The starting design is a 64-residue minibinder of two helices, laid against a helical face of the phosphoserine phosphatase RsbU N-terminal domain-containing protein from Actinomycetes.

Target: MDELDVLTKDYRVAFLHYLPRREEAALHRAYELGRSAVAEGLSILELARVHHEIFLEVLRETPPAELPEVATAASEFLLEVLATFDMAQRAFLEGHAAARDDQGPRPGSGIRAPRPEARDGAARGSAPGLA

Starting design: SRERRRRLIEELDRAFRRARERLERRYRREGFSDEALREFIEELGEIHEEIIRLAKEIVEEKER

The predicted pose of the binder on its target:
């Protein structure tokens, strides 16, 4: 039930999916994990702890001859998760609307959402003025 | 095993540098400043040091 327990489960699945592929296409889930962590209000240190737990689990089961390759893939995955997290936070704070354009964040990404038809006068009704 | 541990650490450091270079290109492509990238890389460095420590522990466990 803990938010970190759910994140850890999702992280483990995505991580294990990446290891045998080590391709950019397989990093889609890492990007989603990074964005989800921002949306859930997690810190970068909480993400790192999740990775470290799974890193230990995987390496313990990894034959010694394979350790360098597996550990390398783990670092690749981690950095993509953390970079996506950092960029998502910065995008909100810095207002990267111009740099984001229409190439499309993932579905439901917060960057594009804030424009409720923008100059729609009806949107001013969100503050009914009853106060 | 000492040689195995040394190789593992070297590969981790190499992987970190390669990933960092890839991220630098991604940051610029997304329009983030060099300052933002530098700040992120500093945080990554601390996280990487912990990864190195954990990797050393794993090698020691396997040699038991």
């Amino acid at each position: 039930m803990d938010e970190l327990d759910v994140l850890t489960k999702d992280y483990r699945v995505a991580f294990l999916h990446y290891l045998p592929r080590r391709e950019e296409a397989a990093l889609h889930r890492a990007y989603e994990l990074g964005r989800s962590a921002v949306a859930e209000g997690l810190s970068i240190l909480e993400l790192a702890r999740v990775h470290h737990e799974i890193f230990l689990e995987v390496l313990r089961e990894t034959p010694p001859a394979e350790l360098p390759e597996v550990a390398t893939a783990a670092s690749e995955f981690l950095l993509e998760v953390l970079a996506t997290f950092d960029m998502a936070q910065r995008a909100f704070l810095e207002g990267h609307a111009a740099a984001r354009d229409d190439q499309g964040p993932r579905p439901g990404s917060g960057i594009r959402a804030p424009r409720p038809e923008a100059r729609d006068g009806a949107a001013r009704g969100s503050a009914p003025g009853l106060a | 095993s000492r040689e195995r541990r040394r190789r593992l650490i070297e590969e981790l450091d190499r992987a970190f540098r390669r990933a960092r270079e890839r991220l630098e290109r991604r940051y610029r492509r997304e329009g983030f400043s060099d300052e933002a990238l530098r700040e992120f890389i500093e945080e990554l460095g601390e996280i990487h040091e912990e990864i190195i420590r954990l990797a050393k522990e794993i090698v020691e466990e396997k040699e038991r």

The binder's first helix runs from target Pro64 past Ala71 and Leu79 to Met87. The second returns from target Arg90 across Leu82 and Phe55 to Arg60. The middle of the interface is largely hydrophobic, with salt bridges to target Arg60, Glu80 and Arg90 around it.

All structures here are computed, and each reported shift in binding is a structure prediction model's assessment of that variant's interface, not a measurement. Each step changes the baseline, the best design up to that point.

R18L leaves predicted affinity essentially unchanged. The binder's Arg18 lies near a like charge, the target's Arg22, while leucine finds no consistent partner. That apparent repulsion seems to cost little, and the baseline stays.

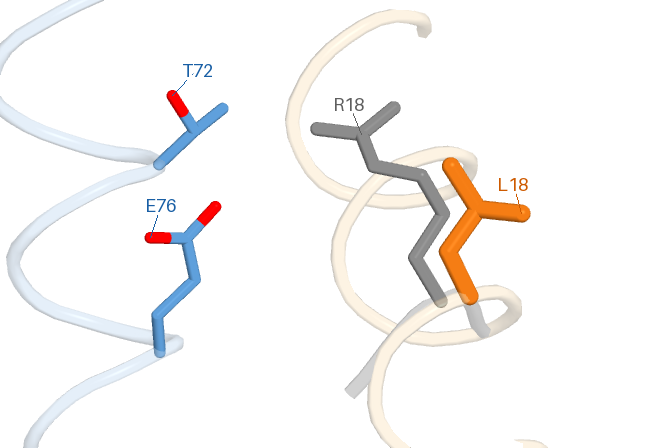
R18L near target Thr72 and Glu76, with the old side chain in gray, the new one in orange and target residues in blue. Throughout, dashed lines are the polar contacts of just the one model drawn; the text follows the consensus of the predictions, so the two can differ.

L23Y+K62I is predicted to weaken binding sharply and is dropped. Binder Tyr23 keeps the leucine's contacts with target Leu79 and Ala83 and adds a hydrogen bond to the Glu80 backbone. Binder Ile62 touches target Pro64 but gives up the lysine's packing on Leu67 and its hydrogen bonds to the backbone of Leu59, Arg60 and Thr62. Either the bulky ring or the lost bonds could be responsible.

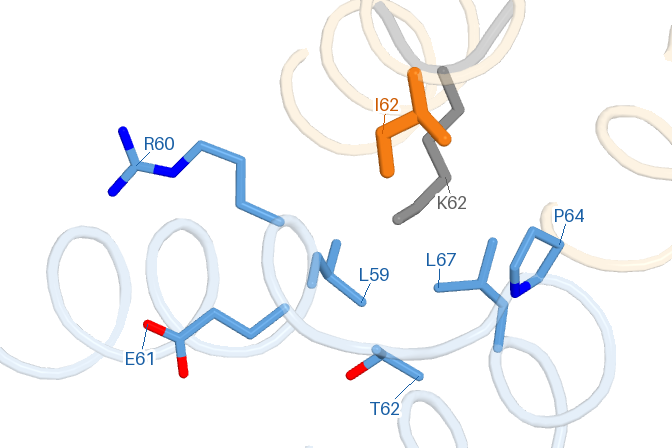
K62I beside target Leu59, Arg60, Thr62, Pro64 and Leu67.

With L8F+R20V, the design ranks far lower and is set aside. In the baseline, binder Leu8 rests on target Leu67 and Pro68, while binder Arg20 only grazes Leu79. The variant cannot be placed reliably, so crowding by the phenylalanine is only a guess.

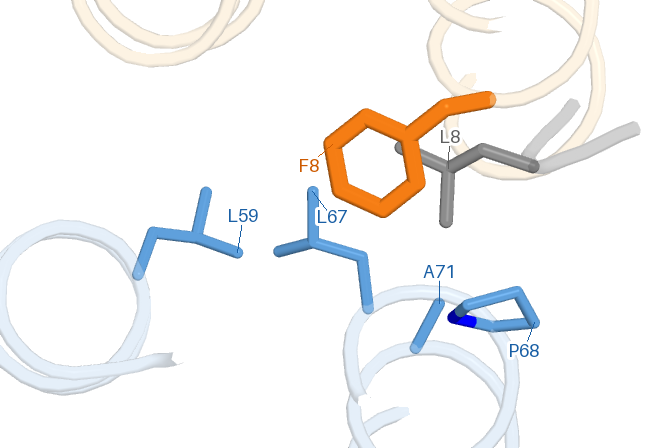
L8F with target Leu59, Leu67, Pro68 and Ala71.

The modelled interface deteriorates badly with A15S+A19L, and neither change is kept. The binder's two alanines sit against target Thr72 and Leu79, respectively. Serine adds polarity and leucine adds bulk, but without a dependable structure their effects remain unclear.

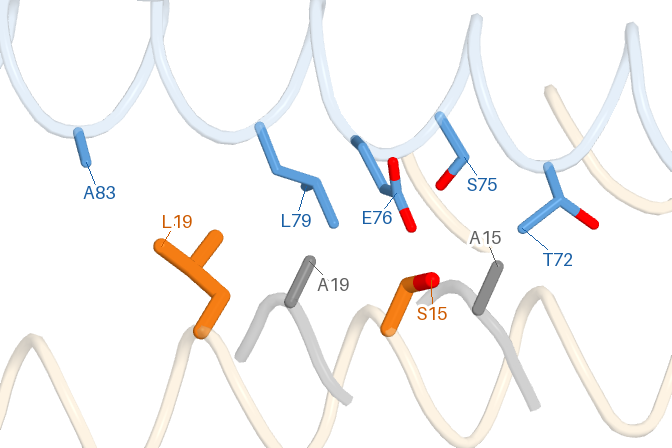
A15S+A19L near target Thr72, Ser75, Glu76 and Leu79.

L23I is predicted to strengthen binding and becomes the baseline. Binder Ile23 touches target Leu79 and Ala83 just as leucine does, so the contacts alone do not explain the gain. Branching closer to the backbone may fit this hydrophobic patch more snugly.

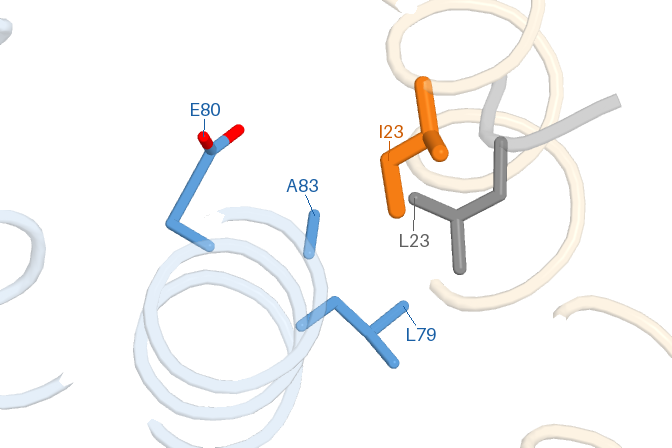
L23I against target Leu79, Glu80 and Ala83.

After I47L, predicted affinity is much lower, so isoleucine stays. Binder Ile47 packs against target Ala48 and Leu82, whereas leucine leaves both for Leu78. Binder Glu43 also ceases to lie near the like-charged target Asp86, without rescuing the design. Since the two side chains are isomers, shape probably matters more here than hydrophobicity alone.

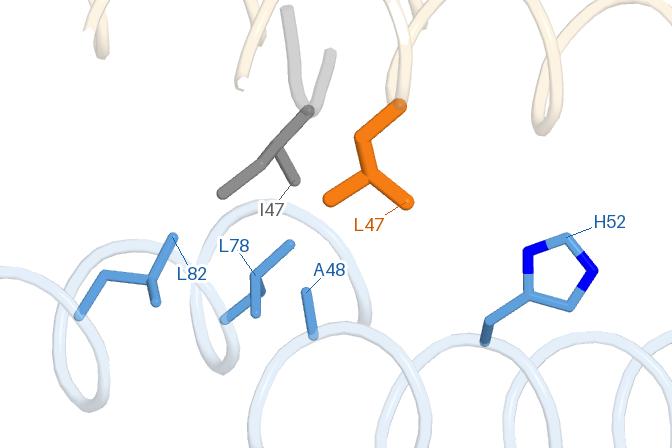
I47L among target Ala48, His52, Leu78 and Leu82.

E11F+I23A ranks lower and is not retained. Binder Phe11 meets target Pro68 as the glutamate does, but binder Ala23 loses Leu79 and Ala83 and merely brushes Met87. Binder Leu8 also loses target Pro68, and binder Leu54 loses Phe55. Reduced packing at position 23 is a plausible cause, though the changes are not separated.

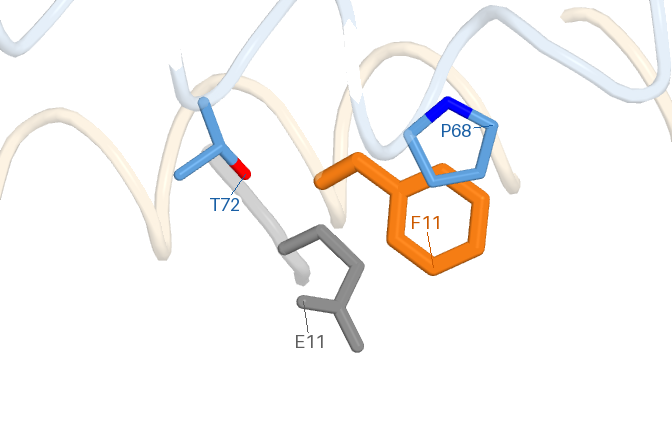
E11F beside target Pro68 and Thr72.

Predicted affinity increases with I51Q+L54N, which is carried forward. Binder Ile51 touches target His52, Phe55 and Leu78; glutamine keeps Phe55 and forms a hydrogen bond to target His51. Binder Asn54 retains the leucine's contacts with Phe55 and Leu56 but lets go of His52, and binder Ala55 now reaches Phe55 too. Neutral amides may suit a patch that mixes histidines with hydrophobic residues, although the gain belongs to the pair.

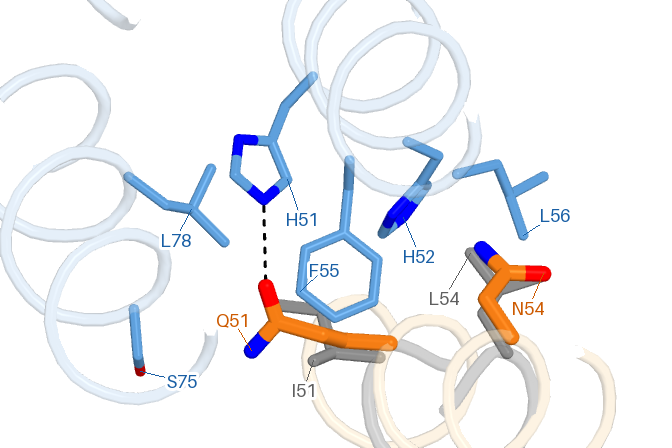
I51Q+L54N with target His51, His52, Phe55 and Leu56.

F40Y+Q51Y is predicted to weaken binding greatly, and the baseline holds. Binder Phe40 lies among target Ile44, Leu82, Ala83 and Asp86, where an added hydroxyl might be hard to accommodate. At binder position 51, a large ring replaces the amide that bonds to target His51. No trustworthy binding arrangement emerges to distinguish these possibilities.

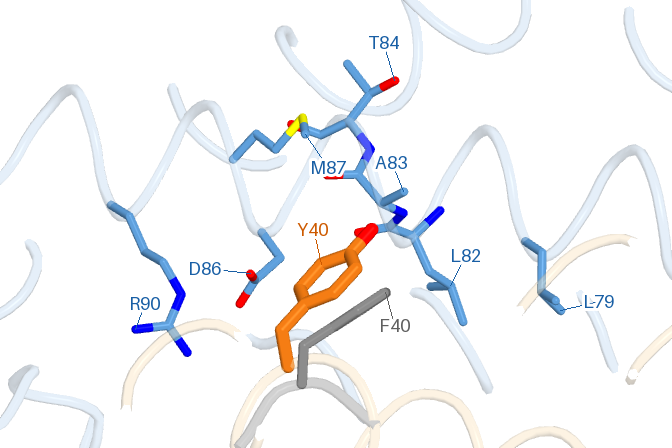
F40Y laid onto the baseline's pose, near target Leu82, Ala83 and Asp86.

For Q51A+N54E, predicted affinity decreases steeply, so both amides remain. Binder Ala51 cannot make the glutamine's hydrogen bond to target His51, and binder Glu54 brings a charge to the position facing Phe55 and Leu56. Either could be costly, but the variant's placement is too uncertain to tell.

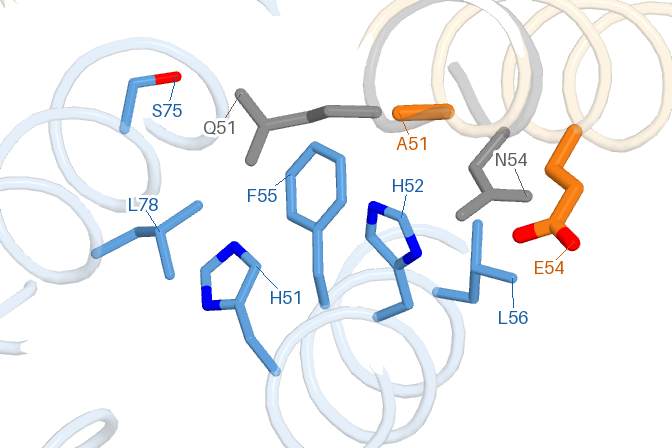
Q51A+N54E near target His51, His52, Phe55 and Leu56.

L12N ranks much lower and is discarded. Binder Leu12 packs on target Ala71; asparagine keeps that contact and adds hydrogen bonds to the Ala71 backbone and Ser75. Other contacts shift, with binder Glu11 leaving target Pro68, binder Lys62 losing its bond to Leu59, and binder Arg4 gaining one to the Pro64 backbone. The new bonds probably fail to repay the loss of hydrophobic bulk and the cost of stripping water from an amide.

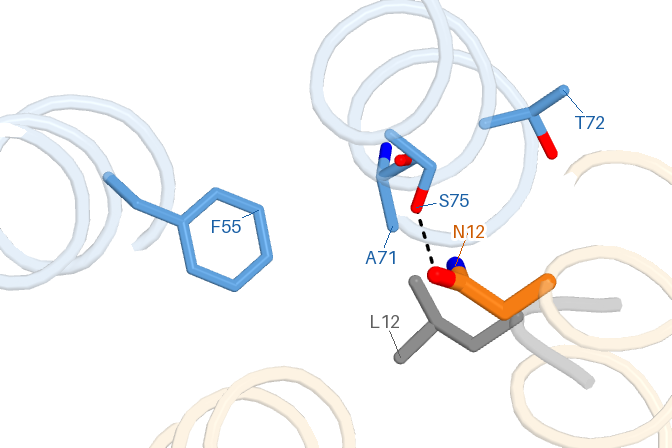
L12N with target Phe55, Ala71, Thr72 and Ser75.

F16Y+K62R makes no appreciable difference to the modelled interface and is not adopted. Binder Tyr16 lies on target Leu79 as phenylalanine does. Binder Arg62 loses the contact with Leu67 but preserves the lysine's hydrogen bonds to the backbone of Leu59, Arg60 and Thr62, which may explain the tolerance. Hydrogen bonds also appear from binder Glu11 to target Thr72 and from binder Gln51 to Ser75, with no net benefit.

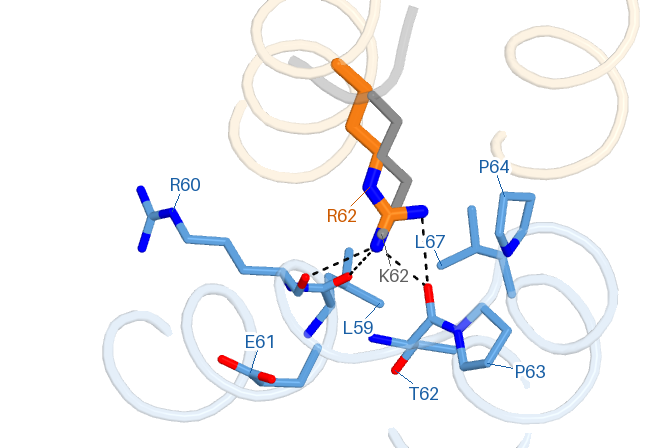
K62R beside target Leu59, Arg60, Thr62 and Leu67.

With E50Q, predicted affinity holds steady, and glutamate stays. Both side chains at binder position 50 rest on target His52, suggesting that this contact does not need a charge. Binder Gln51 again picks up a hydrogen bond to target Ser75.

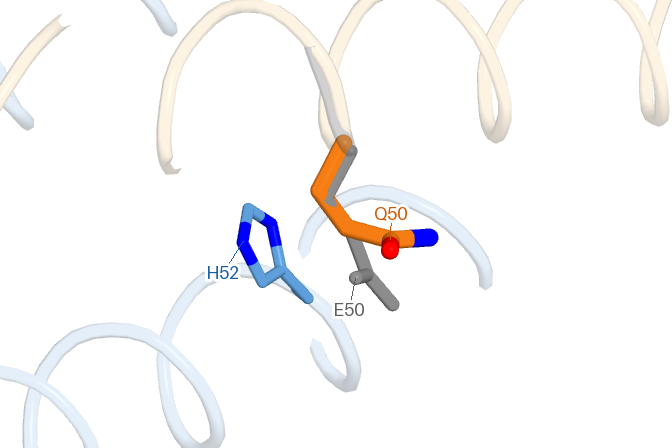
E50Q against target His52.

The modelled interface improves with A15T+A19E, giving a new baseline. Binder Thr15 keeps the alanine's contact with target Thr72. Binder Glu19 keeps Leu79 and also packs against Glu76, despite their shared charge. Fuller packing may outweigh that repulsion, but size alone is no explanation, given the predicted loss with A15S+A19L. The bond from binder Gln51 to target Ser75 appears too, though it also occurs in steps that gain nothing.

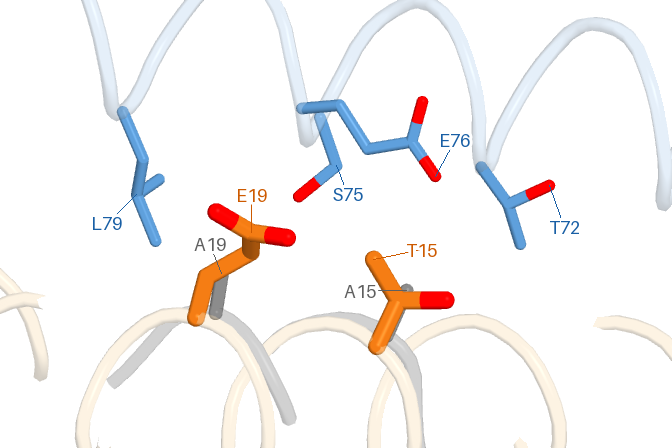
A15T+A19E with target Thr72, Ser75, Glu76 and Leu79.

R4L ranks level with the baseline and is left out. Binder Arg4 touches target Pro64, and leucine extends that contact to Pro68. Binder Ile58 also gains target Leu67, and binder Lys62 gains Pro64. Extra packing at this end of the interface appears to add little.

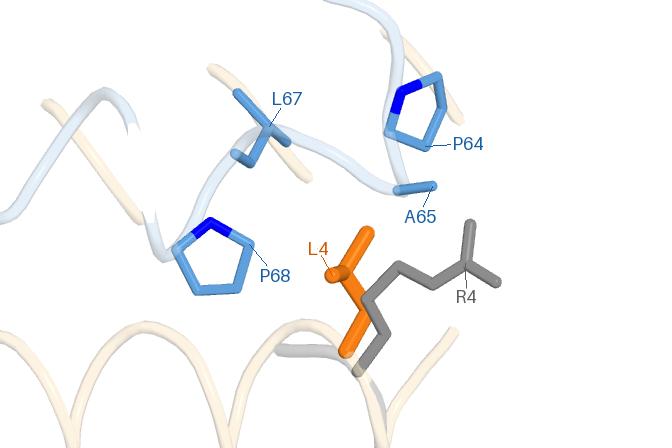
R4L near target Pro64, Ala65, Leu67 and Pro68.

E11V+L12W lowers predicted affinity severely and is dropped. In the baseline, binder Glu11 lies on target Pro68, and binder Leu12 on Ala71 and Thr72. Tryptophan may be too large there, but the variant has no reliable placement and the valine could also contribute.

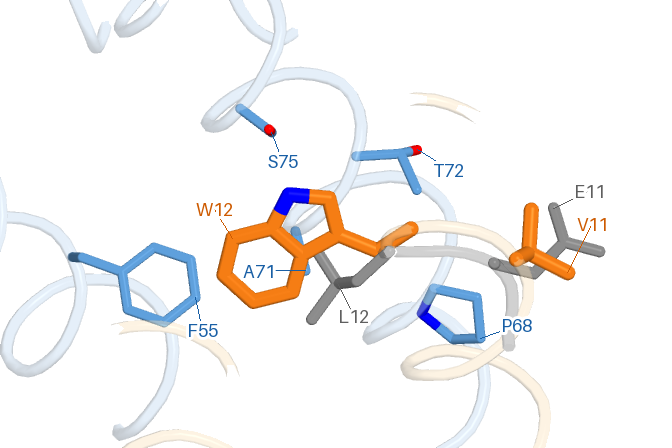
E11V+L12W laid onto the baseline's pose, near target Pro68, Ala71 and Thr72.

Predicted binding is about the same after R26A, so the baseline is unchanged. Binder Arg26 forms a salt bridge with target Glu80 and packs on Met87, while alanine keeps only a glancing contact with Met87. The bridge seems dispensable, perhaps because binder Arg22 also pairs with Glu80.

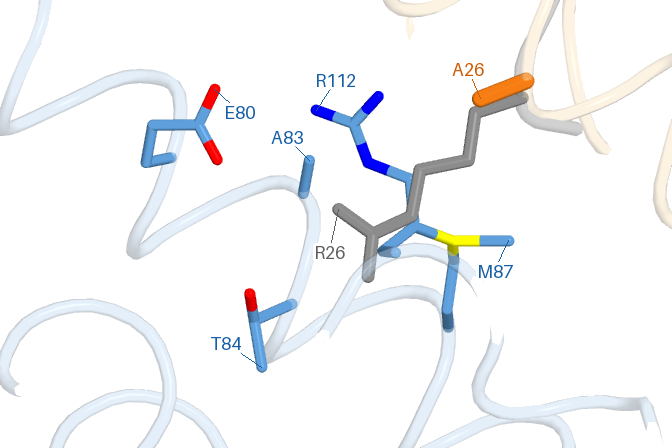
R26A with target Glu80, Thr84 and Met87.

A36S leaves the ranking effectively where it is and is not carried forward. Binder Ala36 packs on target Arg90, and serine adds hydrogen bonding to it. Binder Ile47 gains a contact with target Ile44, and binder Lys62 with Pro64. The new bonding may simply replace interactions with water.

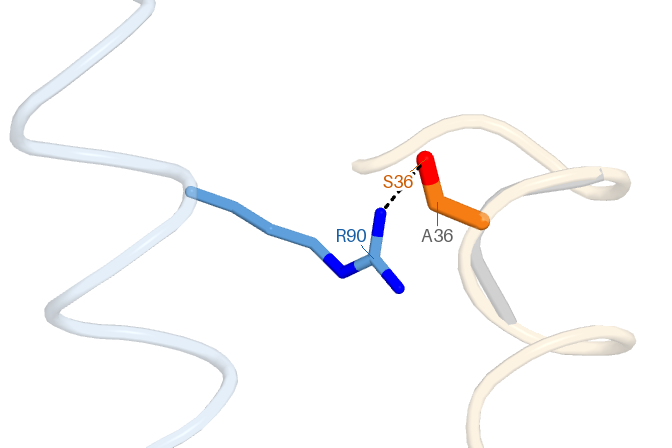
A36S beside target Arg90.

The best design overall combines A15T+A19E+L23I+I51Q+L54N. It ranks far higher than the start, and its interface is predicted with confidence.

Final design: SRERRRRLIEELDRTFRRERERIERRYRREGFSDEALREFIEELGEIHEEQIRNAKEIVEEKER

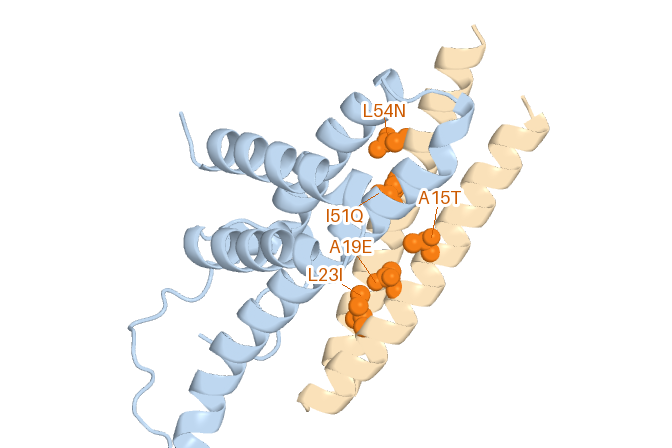
The final complex, with the target in pale blue, the binder in pale orange and side chains that differ from the start as orange spheres.

The predictions favor a binder with closely fitted aliphatic side chains: Leu12 on target Ala71 and Thr72, Ile23 on Leu79 and Ala83, and Ile47 on Ala48 and Leu82. Single changes support each of these. Binder Leu8 on target Leu67 and Pro68, and Phe40 around Leu82, are also worth keeping, though they are varied only in pairs.

Polar residues are favored at particular sites: binder Gln51 with Asn54 over target His51, Phe55 and Leu56, and binder Thr15 with Glu19 along Thr72, Glu76 and Leu79. Lysine or arginine at binder position 62 preserves the hydrogen bonds to the target backbone around Arg60. Binder positions 4, 18, 26, 36 and 50 tolerate the replacements tried, without predicted gain.

The changes to avoid are asparagine at binder position 12, leucine at 47 and, more tentatively, larger aromatics at 8, 12, 23, 40 or 51, each seen only alongside another change. An extra hydrogen bond or the removal of a like-charge neighbor does not by itself promise higher predicted affinity, and the fit of the hydrophobic side chains appears to count for more.